# A nanobody against a tRNA-binding domain-containing protein

A site built largely from loops, with charged groups scattered among nonpolar ones, poses a problem of balance. A partner must cover the nonpolar surface while compensating every polar group that it takes away from water. Here the site belongs to a tRNA-binding domain-containing protein, whose sequence below may represent just one domain, and the binder is a nanobody (VHH).

Target: MTDSPLDATIRVAEVREAKAFPEAEKPEMVKLRLDVGDESLQSAAQLGYHHDVDDLVGTQVLCATNLGSVRIAGFESEALTVGVPGDDGNPVLVTPEKSVPPGGTLY

Starting nanobody: QLQLVESGGGLVQAGGSLRLSCTASGSTYSMGWFRQGPGKEREFVAYINKDGSRTYYADSVKGRFTISRDNAKNTLYLQMNSLKSEDTAVYYCAADRAPGQYEYDVWGKGTRVTVSS

This is the structural model for those sequences.
Amino acid sequence: MTDSPLDATIRVAEVREAKAFPEAEKPEMVKLRLDVGDESLQSAAQLGYHHDVDDLVGTQVLCATNLGSVRIAGFESEALTVGVPGDDGNPVLVTPEKSVPPGGTLY
Amino acid sequence: QLQLVESGGGLVQAGGSLRLSCTASGSTYSMGWFRQGPGKEREFVAYINKDGSRTYYADSVKGRFTISRDNAKNTLYLQMNSLKSEDTAVYYCAADRAPGQYEYDVWGKGTRVTVSS
Repeated sequence: MTDSPLDATIRVAEVREAKAFPEAEKPEMVKLRLDVGDESLQSAAQLGYHHDVDDLVGTQVLCATNLGSVRIAGFESEALTVGVPGDDGNPVLVTPEKSVPPGGTLY
Repeated sequence: QLQLVESGGGLVQAGGSLRLSCTASGSTYSMGWFRQGPGKEREFVAYINKDGSRTYYADSVKGRFTISRDNAKNTLYLQMNSLKSEDTAVYYCAADRAPGQYEYDVWGKGTRVTVSS
């Protein structure tokens, strides 16, 4: 196994659930349940600006799994869903180009 | 230390208009307006992203309120038209300083808006 040059452990996950998060301070927050292969993690992310919540289930995303949890409006976010700034500075998802088994680590 | 100062609040008759301003002491990323009416919880009013290309509004204010910003002046605005008594509240400006923040970093102390019948 090749050691990652990154400080974060970034793994592929499949989105099993996606819901709006209206209790959050910012509009367009989304709650996700992520299948990381060997575990299930939940994550909050500002995805609604560039992504339709209804289109997320069954897609793959990347998430950081070793950064601890953050509590947001009573929801414990256990993984950081990875994105890059879109045109407006809000995140656009980073995904594998082809479907891969969930749980693989970015190297 | 980023500071936000709201201004422009006051007394206005129902159906009237008012423009609120929020001046930031430095650069900001996302900004928003919130309000808290008497005996109520603070509620979202409007959001604007850094370059102003995206705005969002609470259903209760859509079509009546317009959020905008002037980044050269570090100033956020809320144009409030067709005011109703239900709009009576203390209005708060909020901002974050970087992309990807789940919650706003800084809040103003608020400016009072009273809408009389």

All structures and binding outcomes here are computed rather than measured. Numbering is sequential along each chain and follows no antibody convention. Each design makes one edit to the running best, initially the starting nanobody, whose three recognition loops are called CDR1, CDR2 and CDR3.

## Y29E

Per the model, Y29E probably lowers affinity for the target by a wide margin. Binder Tyr29, in CDR1, rests against target Gly89, and with glutamate there the nanobody has no reliable placement. Glycine leaves its backbone exposed, offering a flat surface to a ring but little to a carboxylate. The neighbouring target Asp88 may also repel the new charge. Tyr29 stays.

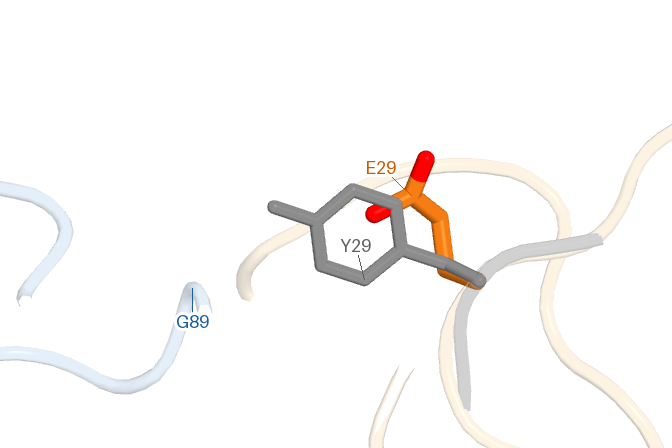
Y29E laid onto the earlier design's pose beside target Gly89, with the old side chain gray, the new one orange and the target blue. Throughout, dashed lines are the polar contacts of just the one model drawn; the text counts only contacts that most of the models share.

## Y29D

Against the running best, Y29D likely loses heavily on predicted binding. The ring that lay on target Gly89 again gives way to an acid, and no dependable complex emerges. Since both acids fare badly despite their different reach, negative charge or the loss of the ring is a likelier cause than length. The edit is dropped.

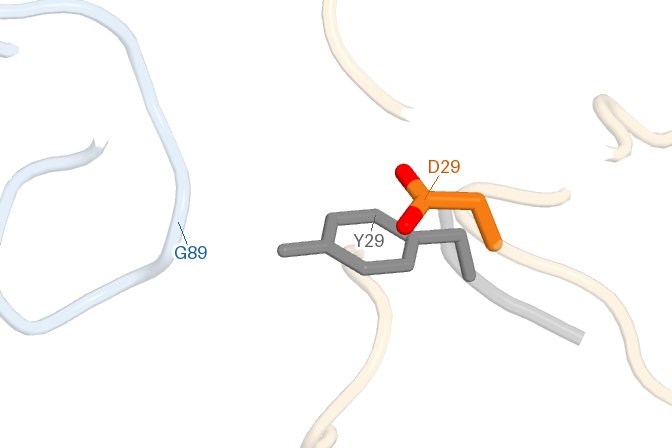
Y29D beside target Gly89.

## G100H

Against the target, the G100H variant is predicted to perform far worse than the running best. Binder Gly100, in CDR3, only grazes target Gln46, and the histidine variant cannot be placed with confidence. An imidazole may not fit here, or the loop may need backbone angles that glycine adopts most easily. Glycine is retained.

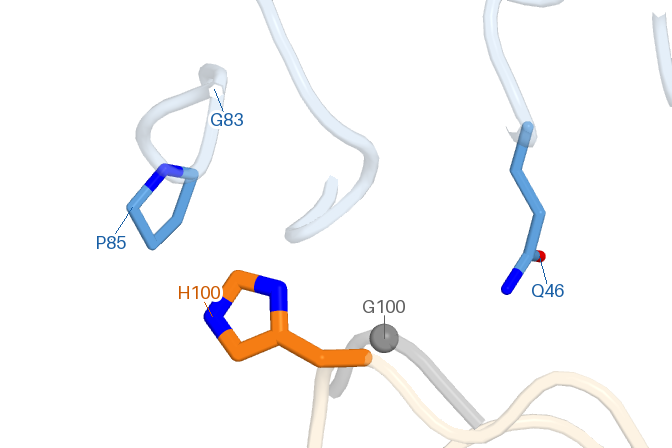
G100H laid onto the earlier design's pose, with target Gln46, Gly83 and Pro85.

## Y56K

The binder with Y56K is expected to underperform the running best. Binder Tyr56, on the strand leaving CDR2, lies against target Pro27, Glu28 and Tyr49, whereas lysine leaves the docking uncertain. Lysine could in principle pair with the glutamate, but the proline and tyrosine rings probably prefer an uncharged neighbour. The edit is not kept.

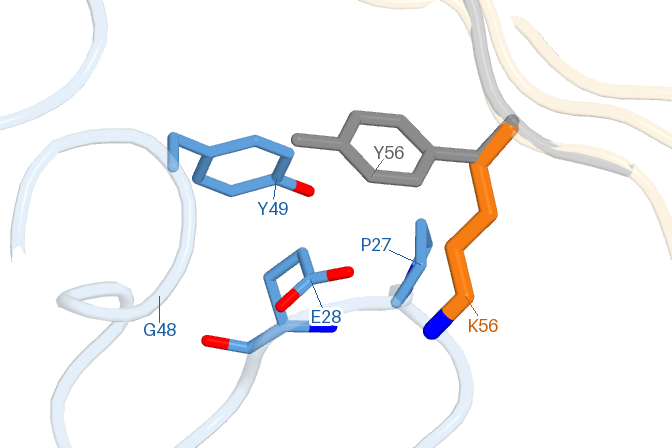
Y56K laid onto the earlier design's pose, with target Pro27, Glu28, Gly48 and Tyr49.

## Y104Q

The computed affinity of the Y104Q variant, set against the running best, comes out far behind. In CDR3, binder Tyr104 makes a backbone hydrogen bond to target Glu25 and leans on both Glu25 and Lys26. Glutamine could offer the same backbone, yet yields no convincing complex, which suggests that the ring's packing matters. Tyr104 remains.

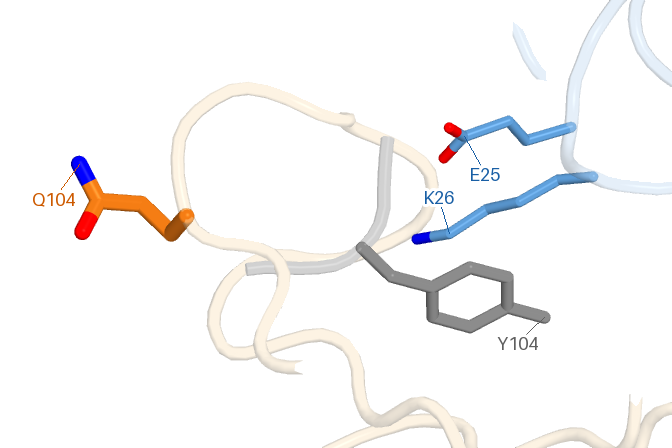
Y104Q laid onto the earlier design's pose, with target Glu25 and Lys26.

## Y104K

Y104K seems, in the prediction, to diminish affinity sharply. The tyrosine's contacts with target Glu25 and Lys26 give way to an unresolved arrangement, despite a charge that could attract Glu25. These charged target residues have hydrocarbon stems, which a broad ring probably covers better than flexible lysine or glutamine can. The starting nanobody is still the running best.

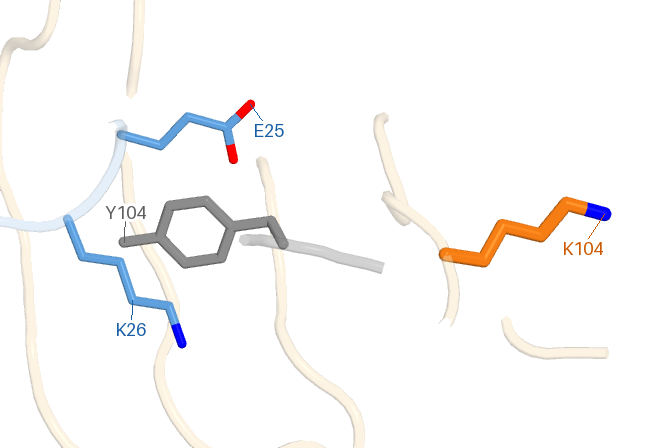
Y104K laid onto the earlier design's pose, with target Glu25 and Lys26.

## Y47S

Per the model, Y47S probably boosts affinity for the target. Binder Tyr47, at the base of CDR2, presses on target Pro27 and Tyr49 and hydrogen-bonds to Asn90. Serine trades these contacts for a hydrogen bond to target Tyr49. Its neighbours gain as well: binder Asn49 now meets target Tyr49 and Asp88, and binder Lys50 reaches Asp88.

A plausible reading is that the bulky ring holds CDR2 away from the target, and that a small hydroxyl lets the loop settle. Y47S is carried forward into the new running best.

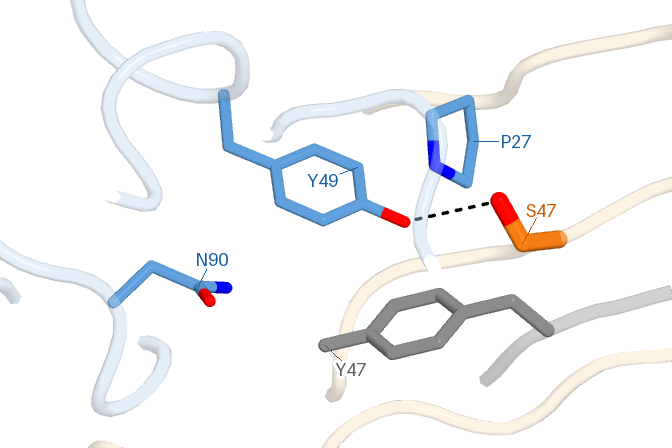
Y47S among target Pro27, Tyr49 and Asn90.

## Y56W

Against the running best, Y56W likely loses badly on modelled binding. With Ser47 in place, binder Tyr56 touches target Pro27, Glu28, Gly48 and Tyr49 and hydrogen-bonds to the Gly48 backbone. Tryptophan gives no trustworthy arrangement. It preserves aromatic character, so the size or shape of its fused rings may be the obstacle. The edit is discarded.

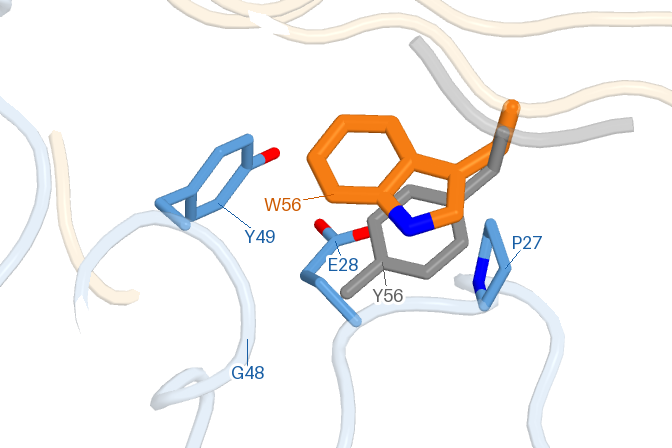
Y56W with target Pro27, Glu28, Gly48 and Tyr49.

## Q101K

Against the target, the Q101K variant is predicted to perform on par with the running best. Binder Gln101, in CDR3, makes backbone hydrogen bonds to target Lys26 and Gln46, and lysine preserves them. Bonds made through the main chain can survive a change of side chain, which probably explains the tolerance. With no clear gain, Gln101 stays.

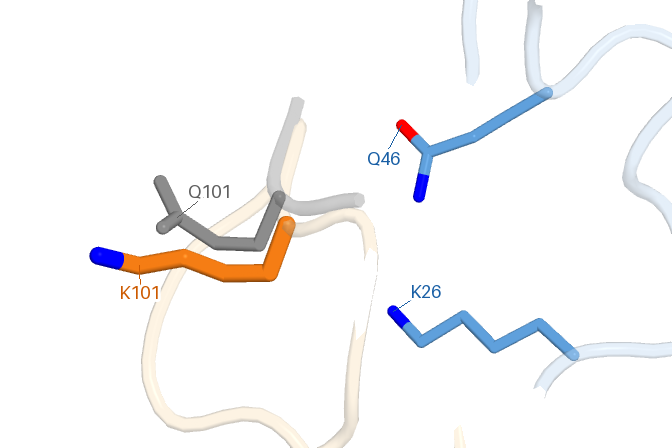
Q101K with target Lys26 and Gln46.

## S47T

The binder with S47T is expected to fall far short of the running best. Threonine touches target Pro27 but lacks the serine's hydrogen bond to target Tyr49. The disturbance extends to CDR3: binder Gln101 loses its backbone bond to target Gln46, binder Tyr102 parts from that same residue, and binder Tyr104 no longer rests on target Glu25. The added methyl group may turn the hydroxyl aside and shift the whole binder. Ser47 is retained.

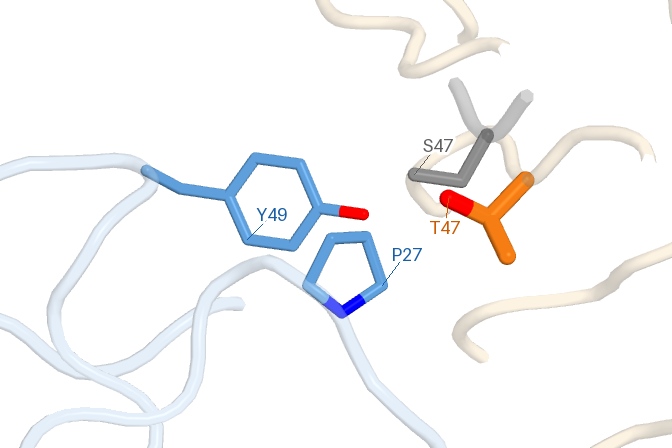
S47T with target Pro27 and Tyr49.

## S47W

The predicted affinity of the S47W variant, set against the running best, comes out far behind. In place of a serine bonded to target Tyr49, the binder carries the largest side chain available and finds no settled position. Tyrosine, threonine and tryptophan all trail serine, consistent with a tight space at this position. The edit is dropped.

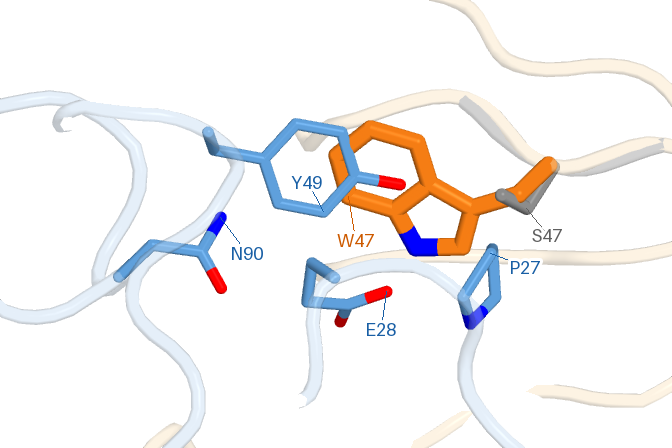
S47W laid onto the earlier design's pose, with target Pro27, Glu28, Tyr49 and Asn90.

## Y56L

Y56L seems to enhance computed affinity. Leucine keeps the tyrosine's packing against target Pro27, Glu28 and Tyr49 but gives up Gly48, including the backbone hydrogen bond. Elsewhere, binder Tyr29 leaves target Gly89 and binder Phe34 leaves target Glu25.

These losses do not explain an improvement. One inference, which also fits the lysine and tryptophan results, is that this patch prefers a compact nonpolar group. The edit is kept, making Y47S/Y56L the running best.

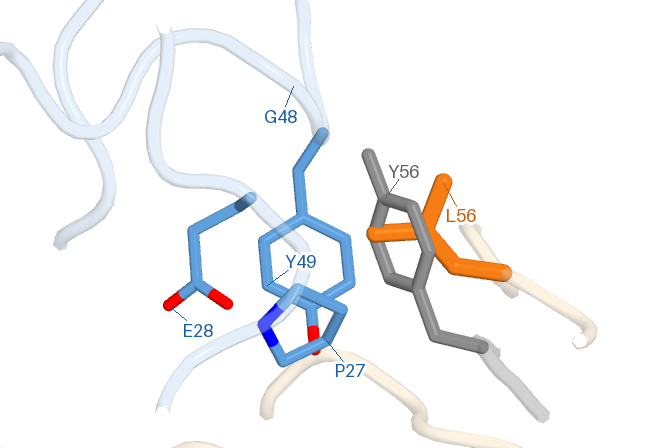
Y56L with target Pro27, Glu28, Gly48 and Tyr49.

## S30I

Per the model, S30I probably lowers affinity for the target severely. Binder Ser30, in CDR1, sits against target Tyr49, and isoleucine leaves the complex poorly defined. Although a hydrocarbon often suits an aromatic neighbour, binder residues in and around CDR2 already surround this ring, so a branched side chain may crowd it. Serine stays.

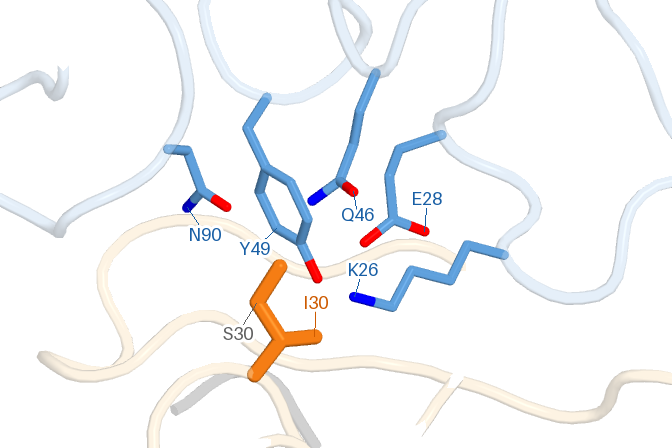
S30I with target Lys26, Glu28, Gln46, Tyr49 and Asn90.

## E103L

Against the running best, E103L likely loses a great deal of predicted binding. Binder Glu103, in CDR3, touches target Glu25, bringing like charges close together. Leucine removes that apparent repulsion, yet the variant has no credible docking. The contacts do not account for this, though the glutamate may help to shape or solvate its own loop. Glu103 remains.

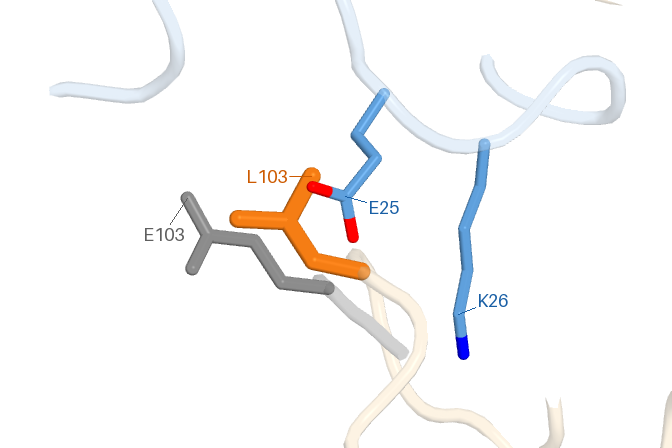
E103L laid onto the earlier design's pose, with target Glu25 and Lys26.

## Y102F

Against the target, the Y102F variant performs about as well as the running best in the model. Binder Tyr102, in CDR3, covers target Met29 and Ile72, while phenylalanine covers Val70 and Ile72. These strand residues form a nonpolar patch that either ring can occupy, so the hydroxyl appears dispensable. The tie leaves Tyr102 in place.

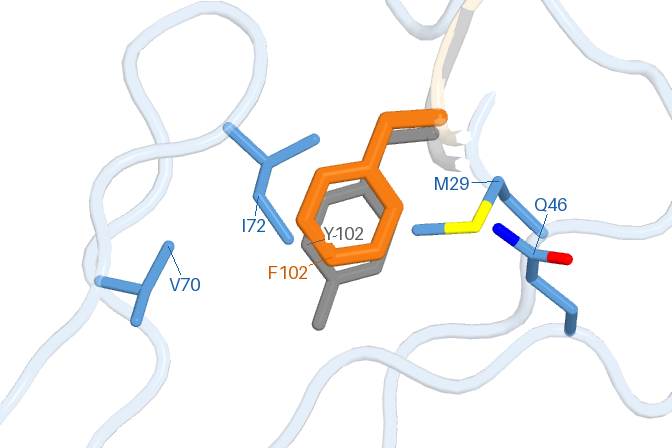
Y102F with target Met29, Gln46, Val70 and Ile72.

## N49H

The binder with N49H is predicted to underperform the running best by a large margin. Binder Asn49, in CDR2, fits against target Tyr49 and Asp88 and hydrogen-bonds to the aspartate. Histidine can also donate a hydrogen bond, but produces no reliable complex, perhaps because its ring is bulkier and presents the donor differently. Asparagine is retained.

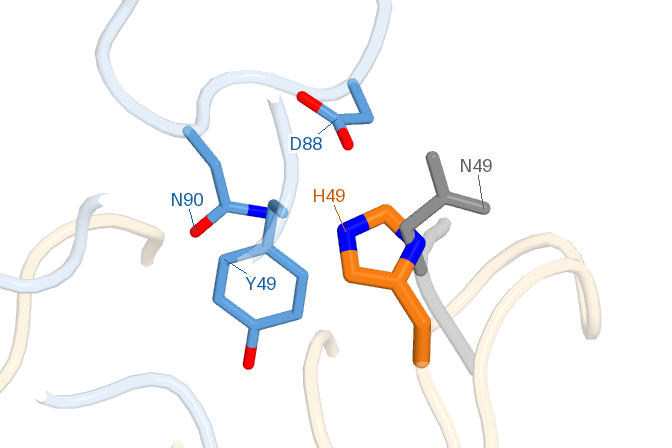
N49H with target Tyr49, Asp88 and Asn90.

## R54F

The modelled affinity of the R54F variant comes out far behind that of the running best. Binder Arg54, in CDR2, lies along target Tyr49 and hydrogen-bonds to its backbone. With phenylalanine, the binder's position becomes uncertain. A phenyl ring offers packing but neither that bond nor a positive charge near target Asp88, and either omission could matter. Arg54 stays.

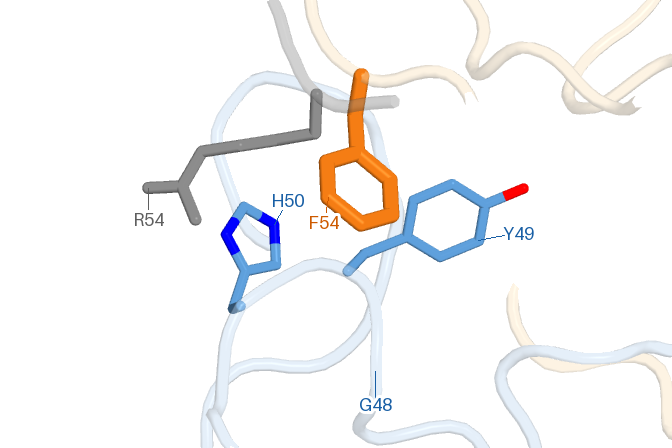
R54F with target Gly48, Tyr49 and His50.

## K50Y

K50Y seems to diminish predicted affinity greatly. At this CDR2 position, tyrosine touches target Asp88 just as lysine does, but the surroundings rearrange. Binder Asn49 loses its packing against target Tyr49 and Asp88. Binder Arg54 trades its bond to the target Tyr49 backbone for contact and a salt bridge with Asp88, while binder Tyr102 gains target Val70.

The new contacts apparently cannot repay the disruption around target Tyr49, and losing the lysine's charge beside an acid may add to the cost. The edit is not kept.

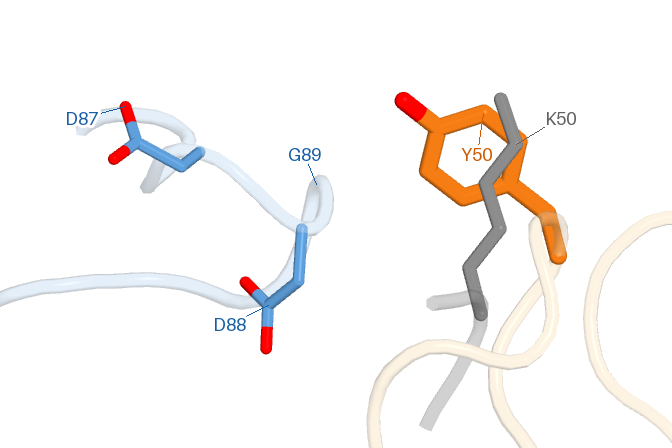
K50Y with target Asp87, Asp88 and Gly89.

## Y47S/Y56L

The best design overall carries Y47S/Y56L. It has a confidently modelled interface and is predicted to bind far better than the starting nanobody.

Final nanobody: QLQLVESGGGLVQAGGSLRLSCTASGSTYSMGWFRQGPGKEREFVASINKDGSRTLYADSVKGRFTISRDNAKNTLYLQMNSLKSEDTAVYYCAADRAPGQYEYDVWGKGTRVTVSS

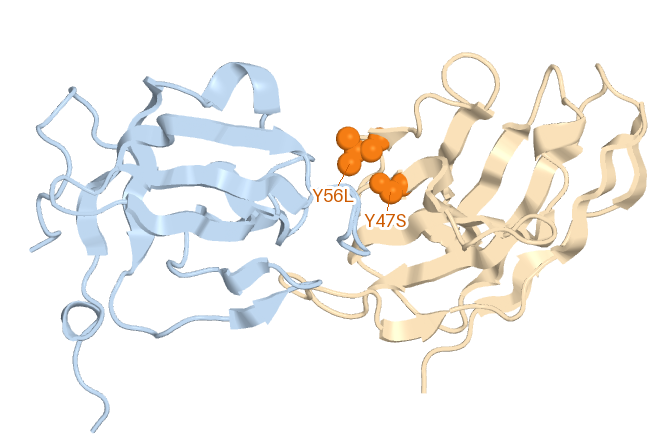
The whole final complex, with the target pale blue, the binder pale orange and the side chains changed by Y47S/Y56L as orange spheres.

## What this target wants from a binder

The predictions favor a close fit around target Tyr49 and Pro27. That means a small hydrogen-bonding serine at binder position 47, a small residue at 30 and a compact nonpolar leucine at 56, with binder Phe44 also against the proline. Binder Asn49, Lys50 and Arg54 supply a polar, positively charged edge facing target Tyr49 and Asp88.

In CDR3, they favor glycine at 100, backbone hydrogen bonding from glutamine or lysine at 101, and tyrosine or phenylalanine at 102 over target Ile72. Binder Glu103 is preferred to leucine despite its acidic neighbour, and binder Tyr104 covers target Glu25 and Lys26. Those target charges pair with binder Arg42 and Asp96 respectively, although no edit tests these salt bridges.

The predictions disfavor acids at binder position 29, added bulk at 30, 47, 49 or 100, lysine or tryptophan at 56, aromatic replacements at 50 or 54, and flexible polar chains at 104. Both predicted gains come from replacing a tyrosine with something smaller, which suggests that around target Tyr49 fit matters more than side-chain size.